The starting design is an antibody Fv that sits against two helical stretches and a neighbouring loop and strand of an archaeal recombination endonuclease VII, possibly a single domain of it. All structures and binding outcomes here are computed predictions, not measurements.

Target: MVTRRKYNKEASQKYYQEHKEERKDYSRKWRKEYNKKYPEKQKQSSKNYRKNNKEKIRDHLLKRRFGITLEEYNQILENQNYCCKICERHESKFKISLAVDHDHETGKIRGLLCSKCNTTLGWYEIYKNRFDKHIKRE

Starting design: VH: DVQLQESGPSLVKPSQTLSLTCSVTGDSVNSSRSSWIRKFPGNRLEYMGYVLNVGVINYNPSLKSRISITRDTSKNQYYLDLNSVTTEDTATYYCANGELDYWGQGTLVTVSA VL: DIVLTQSPATLSVTPGNSVSLSCRASQSISEYLHWYQQKSHESPRLLIKYASESMSGIPSRFSGSGSGTDFTLSINSVETEDFGMYFCQQNKKSIATFGGGTKLEIK

In silico complex, binder last:
């Protein structure tokens, strides 16, 4: 067994490699102890990160697809009293955010709709003439 | 294709209100965003503000107390009013649509006594 | 306010040579940087949106790159019709701002 430590590059590298896992284990233990001691801080930090990232993703999608920012989306929502523009139910009645509705030919935004109204409008725009014909049947 | 044309006075006296009209032609008159931009002598561009077709209006904070942007969808027009002008408001005024992909040809407005 | 600083203010080039125009933002604007060309007696023309996306009909010699705070418009083999003013514009926020411009002129 060699107990003497040498001051050369090879010996220094060997020592580092032999203790690498010990350093990893110490870091993991410190992280666990910190998380146990400050659970509220970890919870709040993770919540803030997810919220900010979600908003950045939404802002990006709105800009690329519809040419509006998340801030502008929220202003449209406020102008609709936080309700679907068609059914007028408040956004709190729904699990997901109101969708941006736009005219596919012109790109003009028509408002914010709940999922059901958005889908129903899509069907209506495709099948309007067929629905009208069926209703008028005698 | 969209075409935009600014119209209004070419000369305005200090302290008066500068009023311009943007007339929009083409099928994309229903574009969501209608903007006003001005270019000062010396080639500095300033974004003045906009209106969305769904009623959202925002102004450059530097102009907030003096600027008004409105629209008349039945005429396919939108308007700029800039109150209490000074000689520093001398510029070429442009209207623009969308993500500033369509611009009018611009109109020079001179503010002098 | 987000300040965009363009450099150089004037760029003299012999047709056929390649150039790069710089735009630097005072804070990160991610990819929300757009490039415009304005020739004498014309309105601004959008060349590149979102830092690197060329508009339809723009010659392939124009390209954009960058993200965050540092952006570049490159023109390979400058042609005589390319001379004029070039502006960058950011719309990370709903009230856009413009750079001071770079004048591209014949050497």
């Amino acid at each position: 067994m060699v107990t003497r430590r040498k001051y050369n590059k090879e010996a220094s590298q060997k020592y580092y490699q032999e203790h690498k896992e010990e350093r990893k284990d110490y870091s993991r233990k410190w992280r666990k102890e910190y998380n146990k001691k400050y659970p509220e801080k970890q919870k709040q930090s993770s919540k803030n990160y997810r919220k900010n990232n979600k908003e950045k993703i939404r802002d990006h999608l709105l800009k690329r697809r519809f040419g509006i920012t998340l801030e502008e989306y929220n202003q449209i929502l406020e102008n609709q009293n936080y309700c679907c523009k068609i059914c007028e139910r408040h956004e709190s009645k729904f699990k997901i955010s109101l969708a941006v509705d736009h005219d596919h030919e012109t790109g003009k935004i028509r408002g914010l709709l709940c999922s059901k109204c958005n889908t129903t409008l899509g069907w209506y725009e495709i099948y309007k003439n067929r629905f009208d014909k069926h209703i008028k049947r005698e | 294709d969209v075409q935009l044309q600014e119209s209004g006075p070419s000369l305005v006296k200090p302290s008066q209100t500068l009023s311009l009209t943007c007339s929009v032609t083409g099928d994309s008159v229903n574009s969501s965003r209608s903007s006003w931009i001005r270019k000062f002598p010396g080639n500095r561009l300033e974004y003045m503000g906009y209106v969305l077709n769904v009623g959202v209006i925002n102004y450059n904070p530097s102009l907030k107390s003096r600027i008004s942007i409105t629209r008349d969808t039945s005429k396919n027009q939108y308007y700029l009013d800039l109150n209490s002008v000074t000689t520093e408001d001398t510029a070429t005024y442009y209207c623009a649509n969308g993500e500033l992909d369509y611009w009018g040809q611009g109109t020079l407005v001179t503010v002098s006594a | 306010d987000i300040v965009l600083t363009q450099s150089p203010a004037t760029l003299s080039v012999t047709p056929g040579n390649s150039v790069s125009l710089s735009c630097r933002a005072s804070q990160s604007i991610s990819e929300y940087l757009h490039w415009y060309q304005q020739k004498s007696h014309e309105s601004p023309r959008l060349l590149i949106k979102y830092a690197s996306e060329s508009m339809s009909g723009i010659p392939s010699r124009f390209s954009g790159s960058g993200s965050g705070t540092d952006f570049t418009l490159s023109i390979n083999s400058v042609e005589t019709e390319d001379f004029g003013m070039y502006f960058c514009q950011q719309n990370k926020k709903s009230i856009a701002t413009f750079g001071g411009g770079t004048k591209l002129e014949i050497k």

Numbering runs sequentially along each chain. H: and L: mark the binder's heavy and light chains, and unprefixed residues belong to the target.

H:Arg33 and H:Tyr50 converge on Glu72, with a salt bridge and a hydrogen bond respectively. H:Ser32 and H:Asn53 hydrogen-bond to the Ile109 backbone, while H:Val54 and H:Val56 rest on Ile76. The light chain covers His60, Lys63 and Arg64, where L:Glu53 forms a salt bridge with Arg64.

## Step 1: Both third loops

With H:p.Gly98Asn and L:p.Lys92Ser, predicted binding is improved, and the pair becomes the running best. H:98, in CDR-H3, has no stable target contact either way. L:92, in CDR-L3, keeps its backbone hydrogen bond to Lys63. Removing a positive charge beside that lysine may help, but neither change is tested alone.

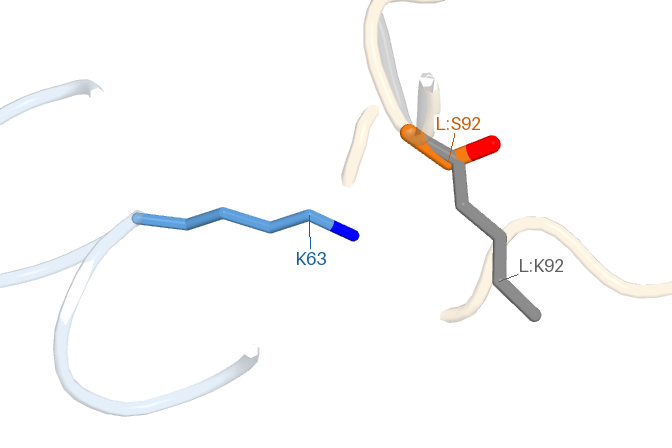
L:p.Lys92Ser near Lys63, with the old binder overlaid on the new pose (old side chain gray, new orange, target blue). In every panel, a dashed line is a polar contact in that particular model; the description keeps to bonds found in a majority of the models.

## Step 2: CDR-H1

H:p.Val29Ile with H:p.Ser31Arg comes out far behind in the prediction. Both original residues only graze Lys108, and the variant cannot be placed reliably. Arginine might repel that lysine, or isoleucine might disturb the loop.

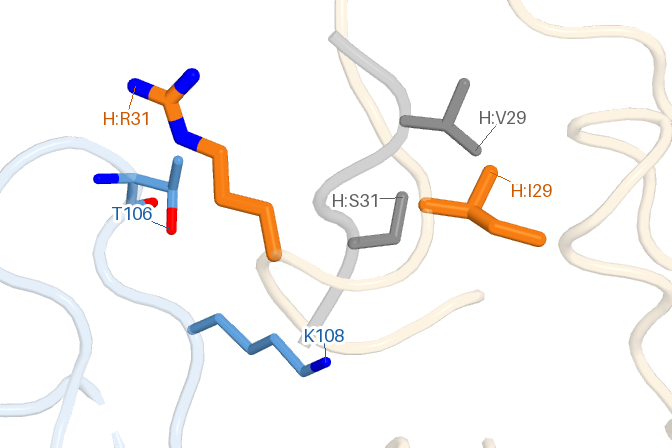
H:p.Ser31Arg and H:p.Val29Ile, with Thr106 and Lys108.

## Step 3: Around Glu72

Combining H:p.Asn30Ser, H:p.Arg33His, H:p.Tyr50His and L:p.Ser94His gives a far poorer predicted binder, with no dependable pose. H:Asn30 lies against Thr106 in the running best, and the other three all bond to Glu72. Histidine is shorter than arginine and usually neutral, so losing the salt bridge is one plausible cause.

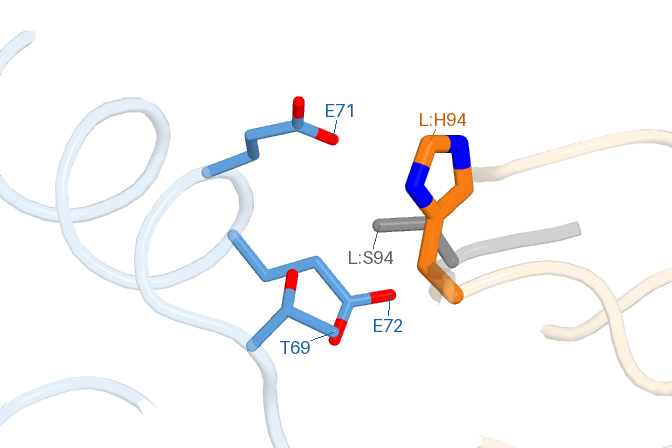
L:p.Ser94His, with Thr69, Glu71 and Glu72.

## Step 4: Two amides

After H:p.Ser28Asn and H:p.Glu99Gln, predicted binding is essentially unchanged. H:28 still only brushes Thr106. H:Gln99 settles against Gly67, which the glutamate hardly reaches, without evident gain. Neither change is kept.

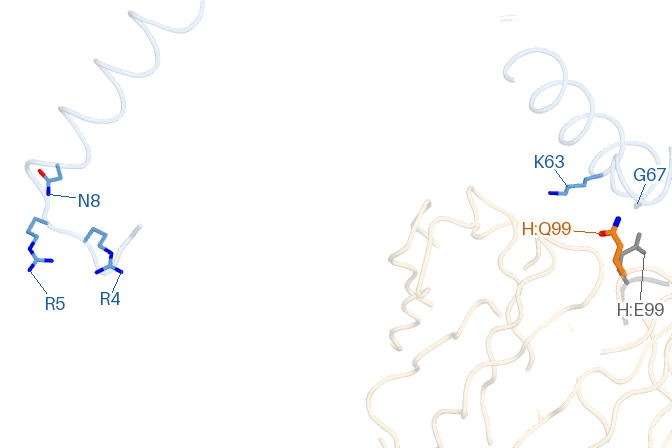
H:p.Glu99Gln, with target residues including Lys63 and Gly67.

## Step 5: The CDR-L1 ring

L:p.Tyr32Phe comes out ahead in the prediction and joins the running best. Removing the hydroxyl costs a hydrogen bond to His60, but the ring now lies against Arg64 as well as His60 and Lys63. L:Glu31 bonds to His60, and L:Ser92 adds a bond to Lys63. The ring's fit against these side chains seems to matter more than the hydroxyl.

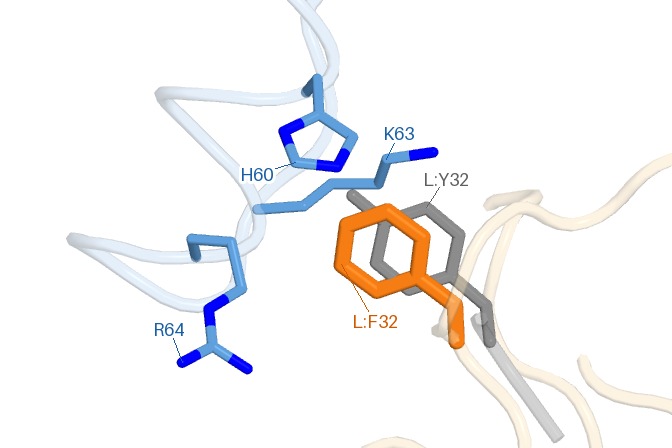
L:p.Tyr32Phe, with His60, Lys63 and Arg64.

## Step 6: Two aliphatic positions

Predicted binding is reduced by H:p.Val56Ile with L:p.Ile95Leu. H:56, in CDR-H2, stays against Gln75 and Ile76, and L:95 has no lasting target contact before or after. However, H:Asn58 loses its hydrogen bond to Gln75, and L:Ser94 loses those to Thr69 and Glu72.

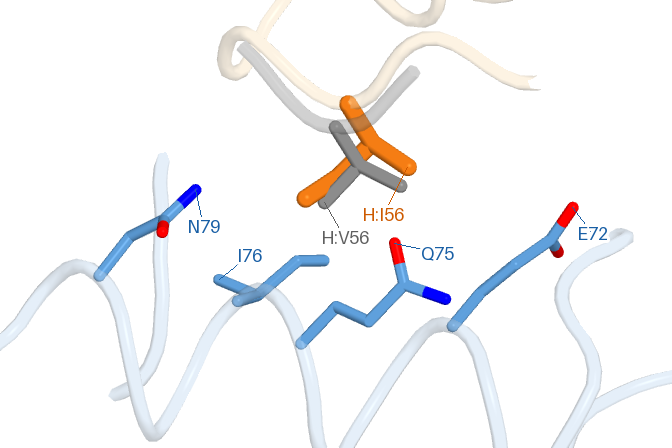
H:p.Val56Ile, with Glu72, Gln75, Ile76 and Asn79.

## Step 7: H:56 alone

By itself, H:p.Val56Ile leaves predicted binding about level and is not kept. Packing on Gln75 and Ile76 persists. The L:Ser94 bonds disappear again, so their loss alone cannot explain step 6. That setback more likely involves L:Leu95, alone or in combination.

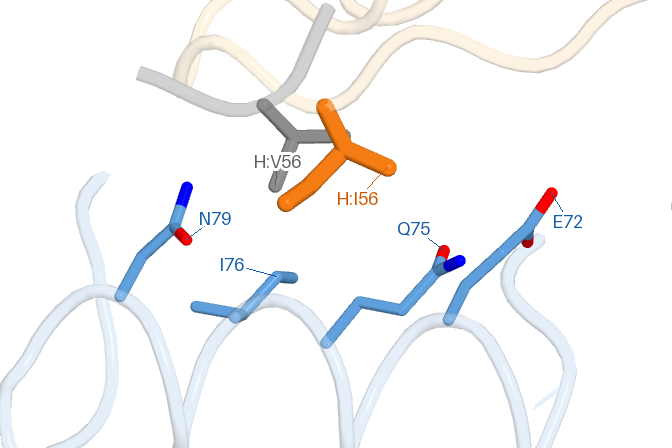
H:p.Val56Ile alone, with Glu72, Gln75, Ile76 and Asn79.

## Step 8: Four larger side chains

H:p.Ser32Tyr, H:p.Val56Ile, H:p.Asn58Gln and L:p.Ser92Thr together come out behind in the prediction. H:Tyr32 trades the Ile109 backbone bond for contact with Gly67, Gly107 and Lys108. H:56 and H:58 keep their partners, while L:Thr92 retains only its backbone bond to Lys63 and L:Ser94 releases Thr69. The added packing apparently fails to offset the lost bonds.

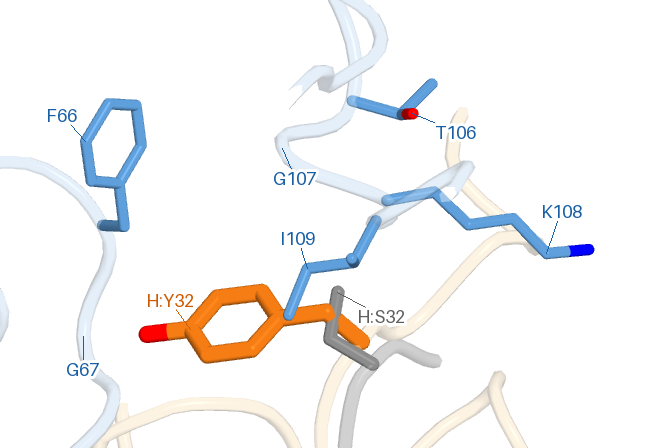
H:p.Ser32Tyr, with target residues including Gly67, Gly107, Lys108 and Ile109.

## Step 9: Charge at L:92

L:p.Ser92Arg makes a far poorer predicted binder. Arginine gains a salt bridge to Asp59 but gives up serine's bonds to Lys63. H:Asn58 and L:Ser94 lose their hydrogen bonds, and H:Arg33 ends up near the like charge of Lys63. As step 1 suggests, a long positive side chain seems ill suited here, even with an acidic partner available.

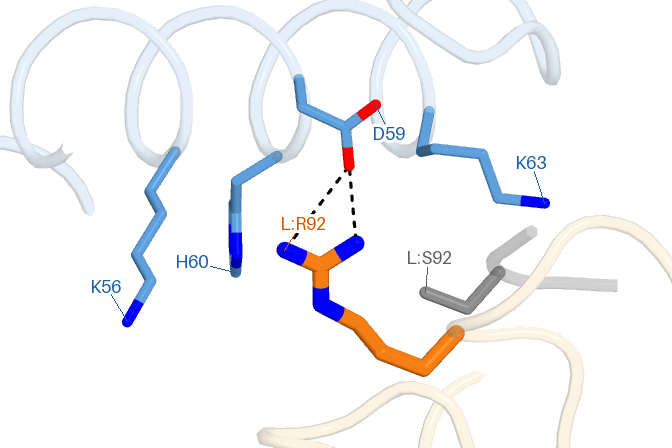
L:p.Ser92Arg, with Lys56, Asp59, His60 and Lys63.

## Step 10: CDR-H1 and CDR-H2

With H:p.Ser32Tyr, H:p.Tyr50His, H:p.Asn53Gln and H:p.Gly55Asn, predicted binding is reduced. H:Tyr32 merely grazes Thr106, and H:Gln53 lies against Lys108 and Ile109, but both positions lose their Ile109 backbone bonds. H:His50 still bonds to Glu72 without tyrosine's packing, and H:55 remains peripheral near Asn79. These losses may outweigh new contacts from H:Leu52 and H:Asn58.

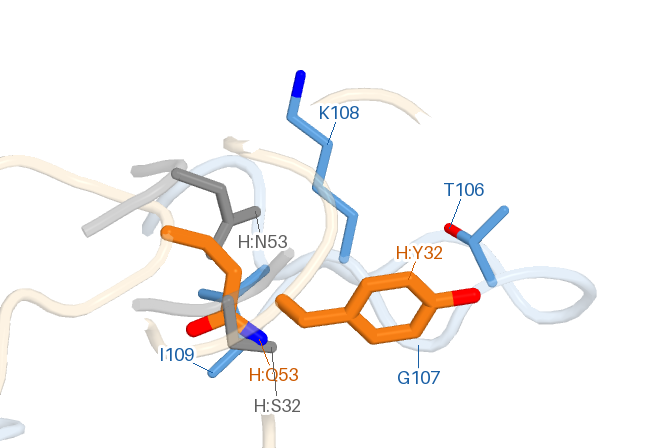
H:p.Asn53Gln and H:p.Ser32Tyr, with Thr106, Gly107, Lys108 and Ile109.

## Step 11: Nonpolar side chains

H:p.Ser31Ala, H:p.Ser32Val, H:p.Val54Ile and H:p.Val56Ile yield a better predicted binder, and all four enter the running best. H:Val32 replaces the backbone bond with packing on Ile109. H:Ile54 keeps Ile76 but leaves Ile109 and Arg110, H:Ile56 stays on Gln75 and Ile76, and H:Ala31 still only skims Lys108. H:Leu52 gains contact with Glu72.

Compact nonpolar groups plausibly suit the target's two isoleucines, though no single change can be credited, and H:Ile56 alone is neutral in step 7.

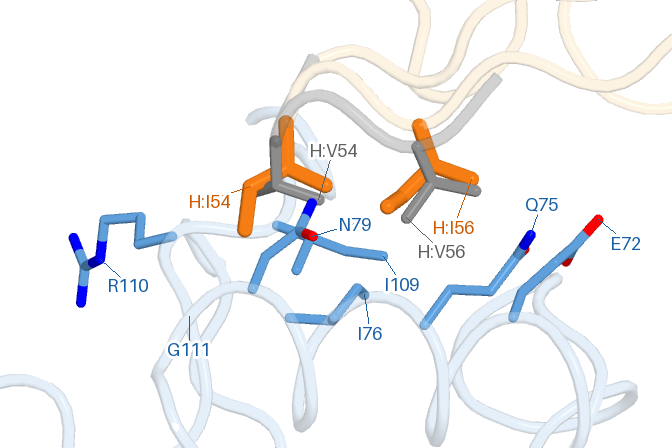
H:p.Val54Ile and H:p.Val56Ile, with target residues including Gln75, Ile76, Ile109 and Arg110.

## Step 12: H:58 alone

H:p.Asn58Gly leaves predicted binding about where it is. Glycine loses the hydrogen bond to Gln75, which therefore seems to contribute little, perhaps because water can replace it. The running best keeps asparagine.

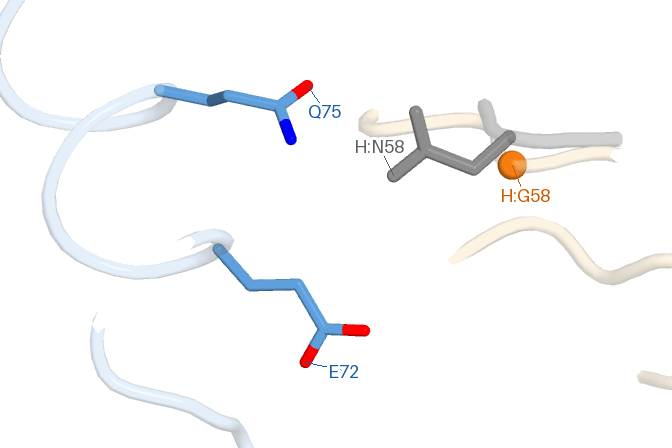
H:p.Asn58Gly, with Glu72 and Gln75.

## Step 13: Polar replacements

The set H:p.Tyr50Gln, H:p.Asn58Asp, L:p.Asn91Asp and L:p.Ser92Thr falls far behind in the prediction. No trustworthy pose emerges, so the causes are uncertain. The changes remove the ring on Glu72, put an acid at the Gln75 contact near that glutamate, and alter two residues beside Lys63.

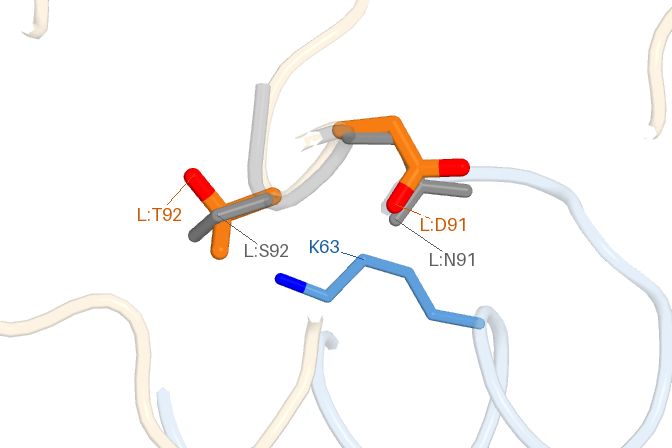
L:p.Asn91Asp and L:p.Ser92Thr near Lys63, with the variant overlaid on the earlier design's pose.

## Step 14: H:52 and L:91

H:p.Leu52Phe with L:p.Asn91Arg is a poorer predicted binder. The phenylalanine adds Ile68 to leucine's contact with Glu72, while L:91 still scarcely reaches Lys63. L:Ser94 switches from Glu72 to Glu71, and H:Asn30 leaves Thr106. Extra bulk or positive charge near Lys63 could be responsible, but the contacts do not settle it.

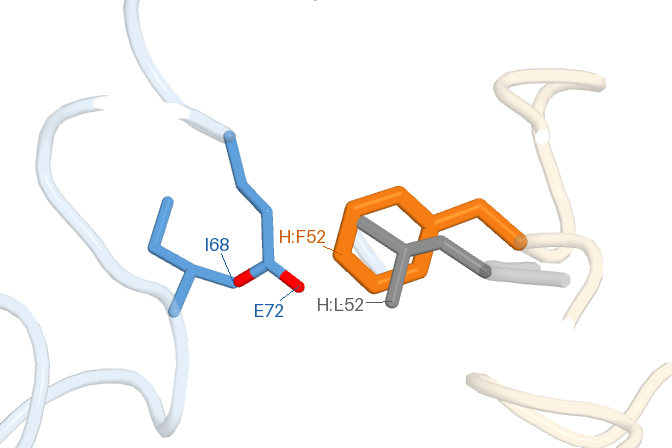
H:p.Leu52Phe, with Ile68 and Glu72.

## Step 15: Two ring substitutions

Predicted binding is sharply reduced by H:p.Asn58His and L:p.Phe32Trp. H:His58 exchanges the Gln75 bond for contact with Glu72. Tryptophan covers the same residues as phenylalanine, yet L:Ser92 loses a bond to Lys63 and L:Ser94 loses its bonds. Because the Gln75 bond appears dispensable, crowding by either new ring is a likelier cause.

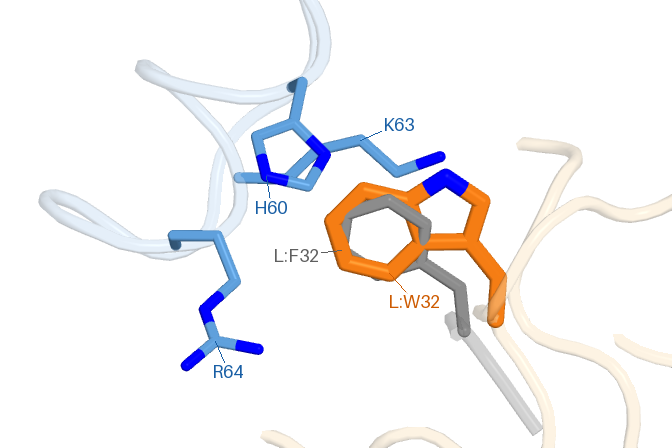
L:p.Phe32Trp, with His60, Lys63 and Arg64.

## Step 16: L:32 alone

L:p.Phe32Thr comes out behind in the prediction. Threonine hardly reaches Lys63 and loses the ring's packing on His60 and Arg64. L:Glu31 also releases His60, and L:Ser92 loses a bond to Lys63. This site seems to need a broad ring face, which may also steady its neighbours.

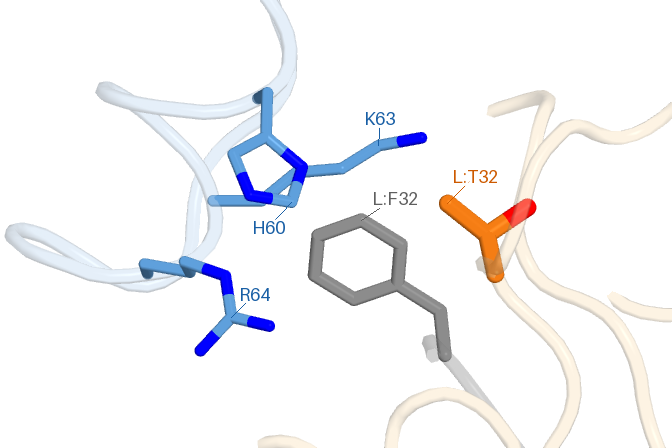
L:p.Phe32Thr, with His60, Lys63 and Arg64.

## What the target favors

The best design carries the changes from steps 1, 5 and 11. It is a far better predicted binder than the start, with a confidently modelled interface.

Final design: VH: DVQLQESGPSLVKPSQTLSLTCSVTGDSVNAVRSSWIRKFPGNRLEYMGYVLNIGIINYNPSLKSRISITRDTSKNQYYLDLNSVTTEDTATYYCANNELDYWGQGTLVTVSA VL: DIVLTQSPATLSVTPGNSVSLSCRASQSISEFLHWYQQKSHESPRLLIKYASESMSGIPSRFSGSGSGTDFTLSINSVETEDFGMYFCQQNSKSIATFGGGTKLEIK

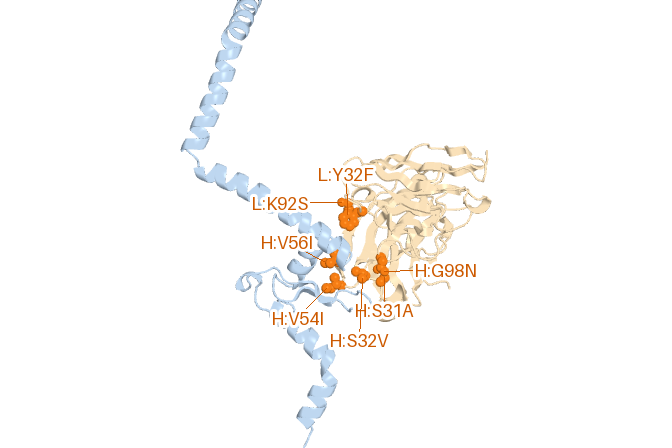
The whole final complex, with the target pale blue, the binder pale orange and side chains differing from the start as orange spheres.

On the basic helix, the predictions favor phenylalanine at L:32 against His60, Lys63 and Arg64, small neutral serine at L:92, and the retained L:Glu31 and L:Glu53 paired with Arg64. Around Glu72, they favor keeping H:Arg33 and H:Tyr50, although these are only altered in groups. Toward Ile76 and Ile109, they favor aliphatic side chains at H:32, H:54 and H:56 as a set, with H:Asn53 bonding to the backbone. The Gln75 bond from H:58 appears optional.

The clearest choices to avoid are arginine at L:92 and shrinking L:32 to threonine. Tyrosine at H:32, tryptophan at L:32 and arginine at H:31 or L:91 are also suspect, since each appears only in combinations that come out behind in the prediction.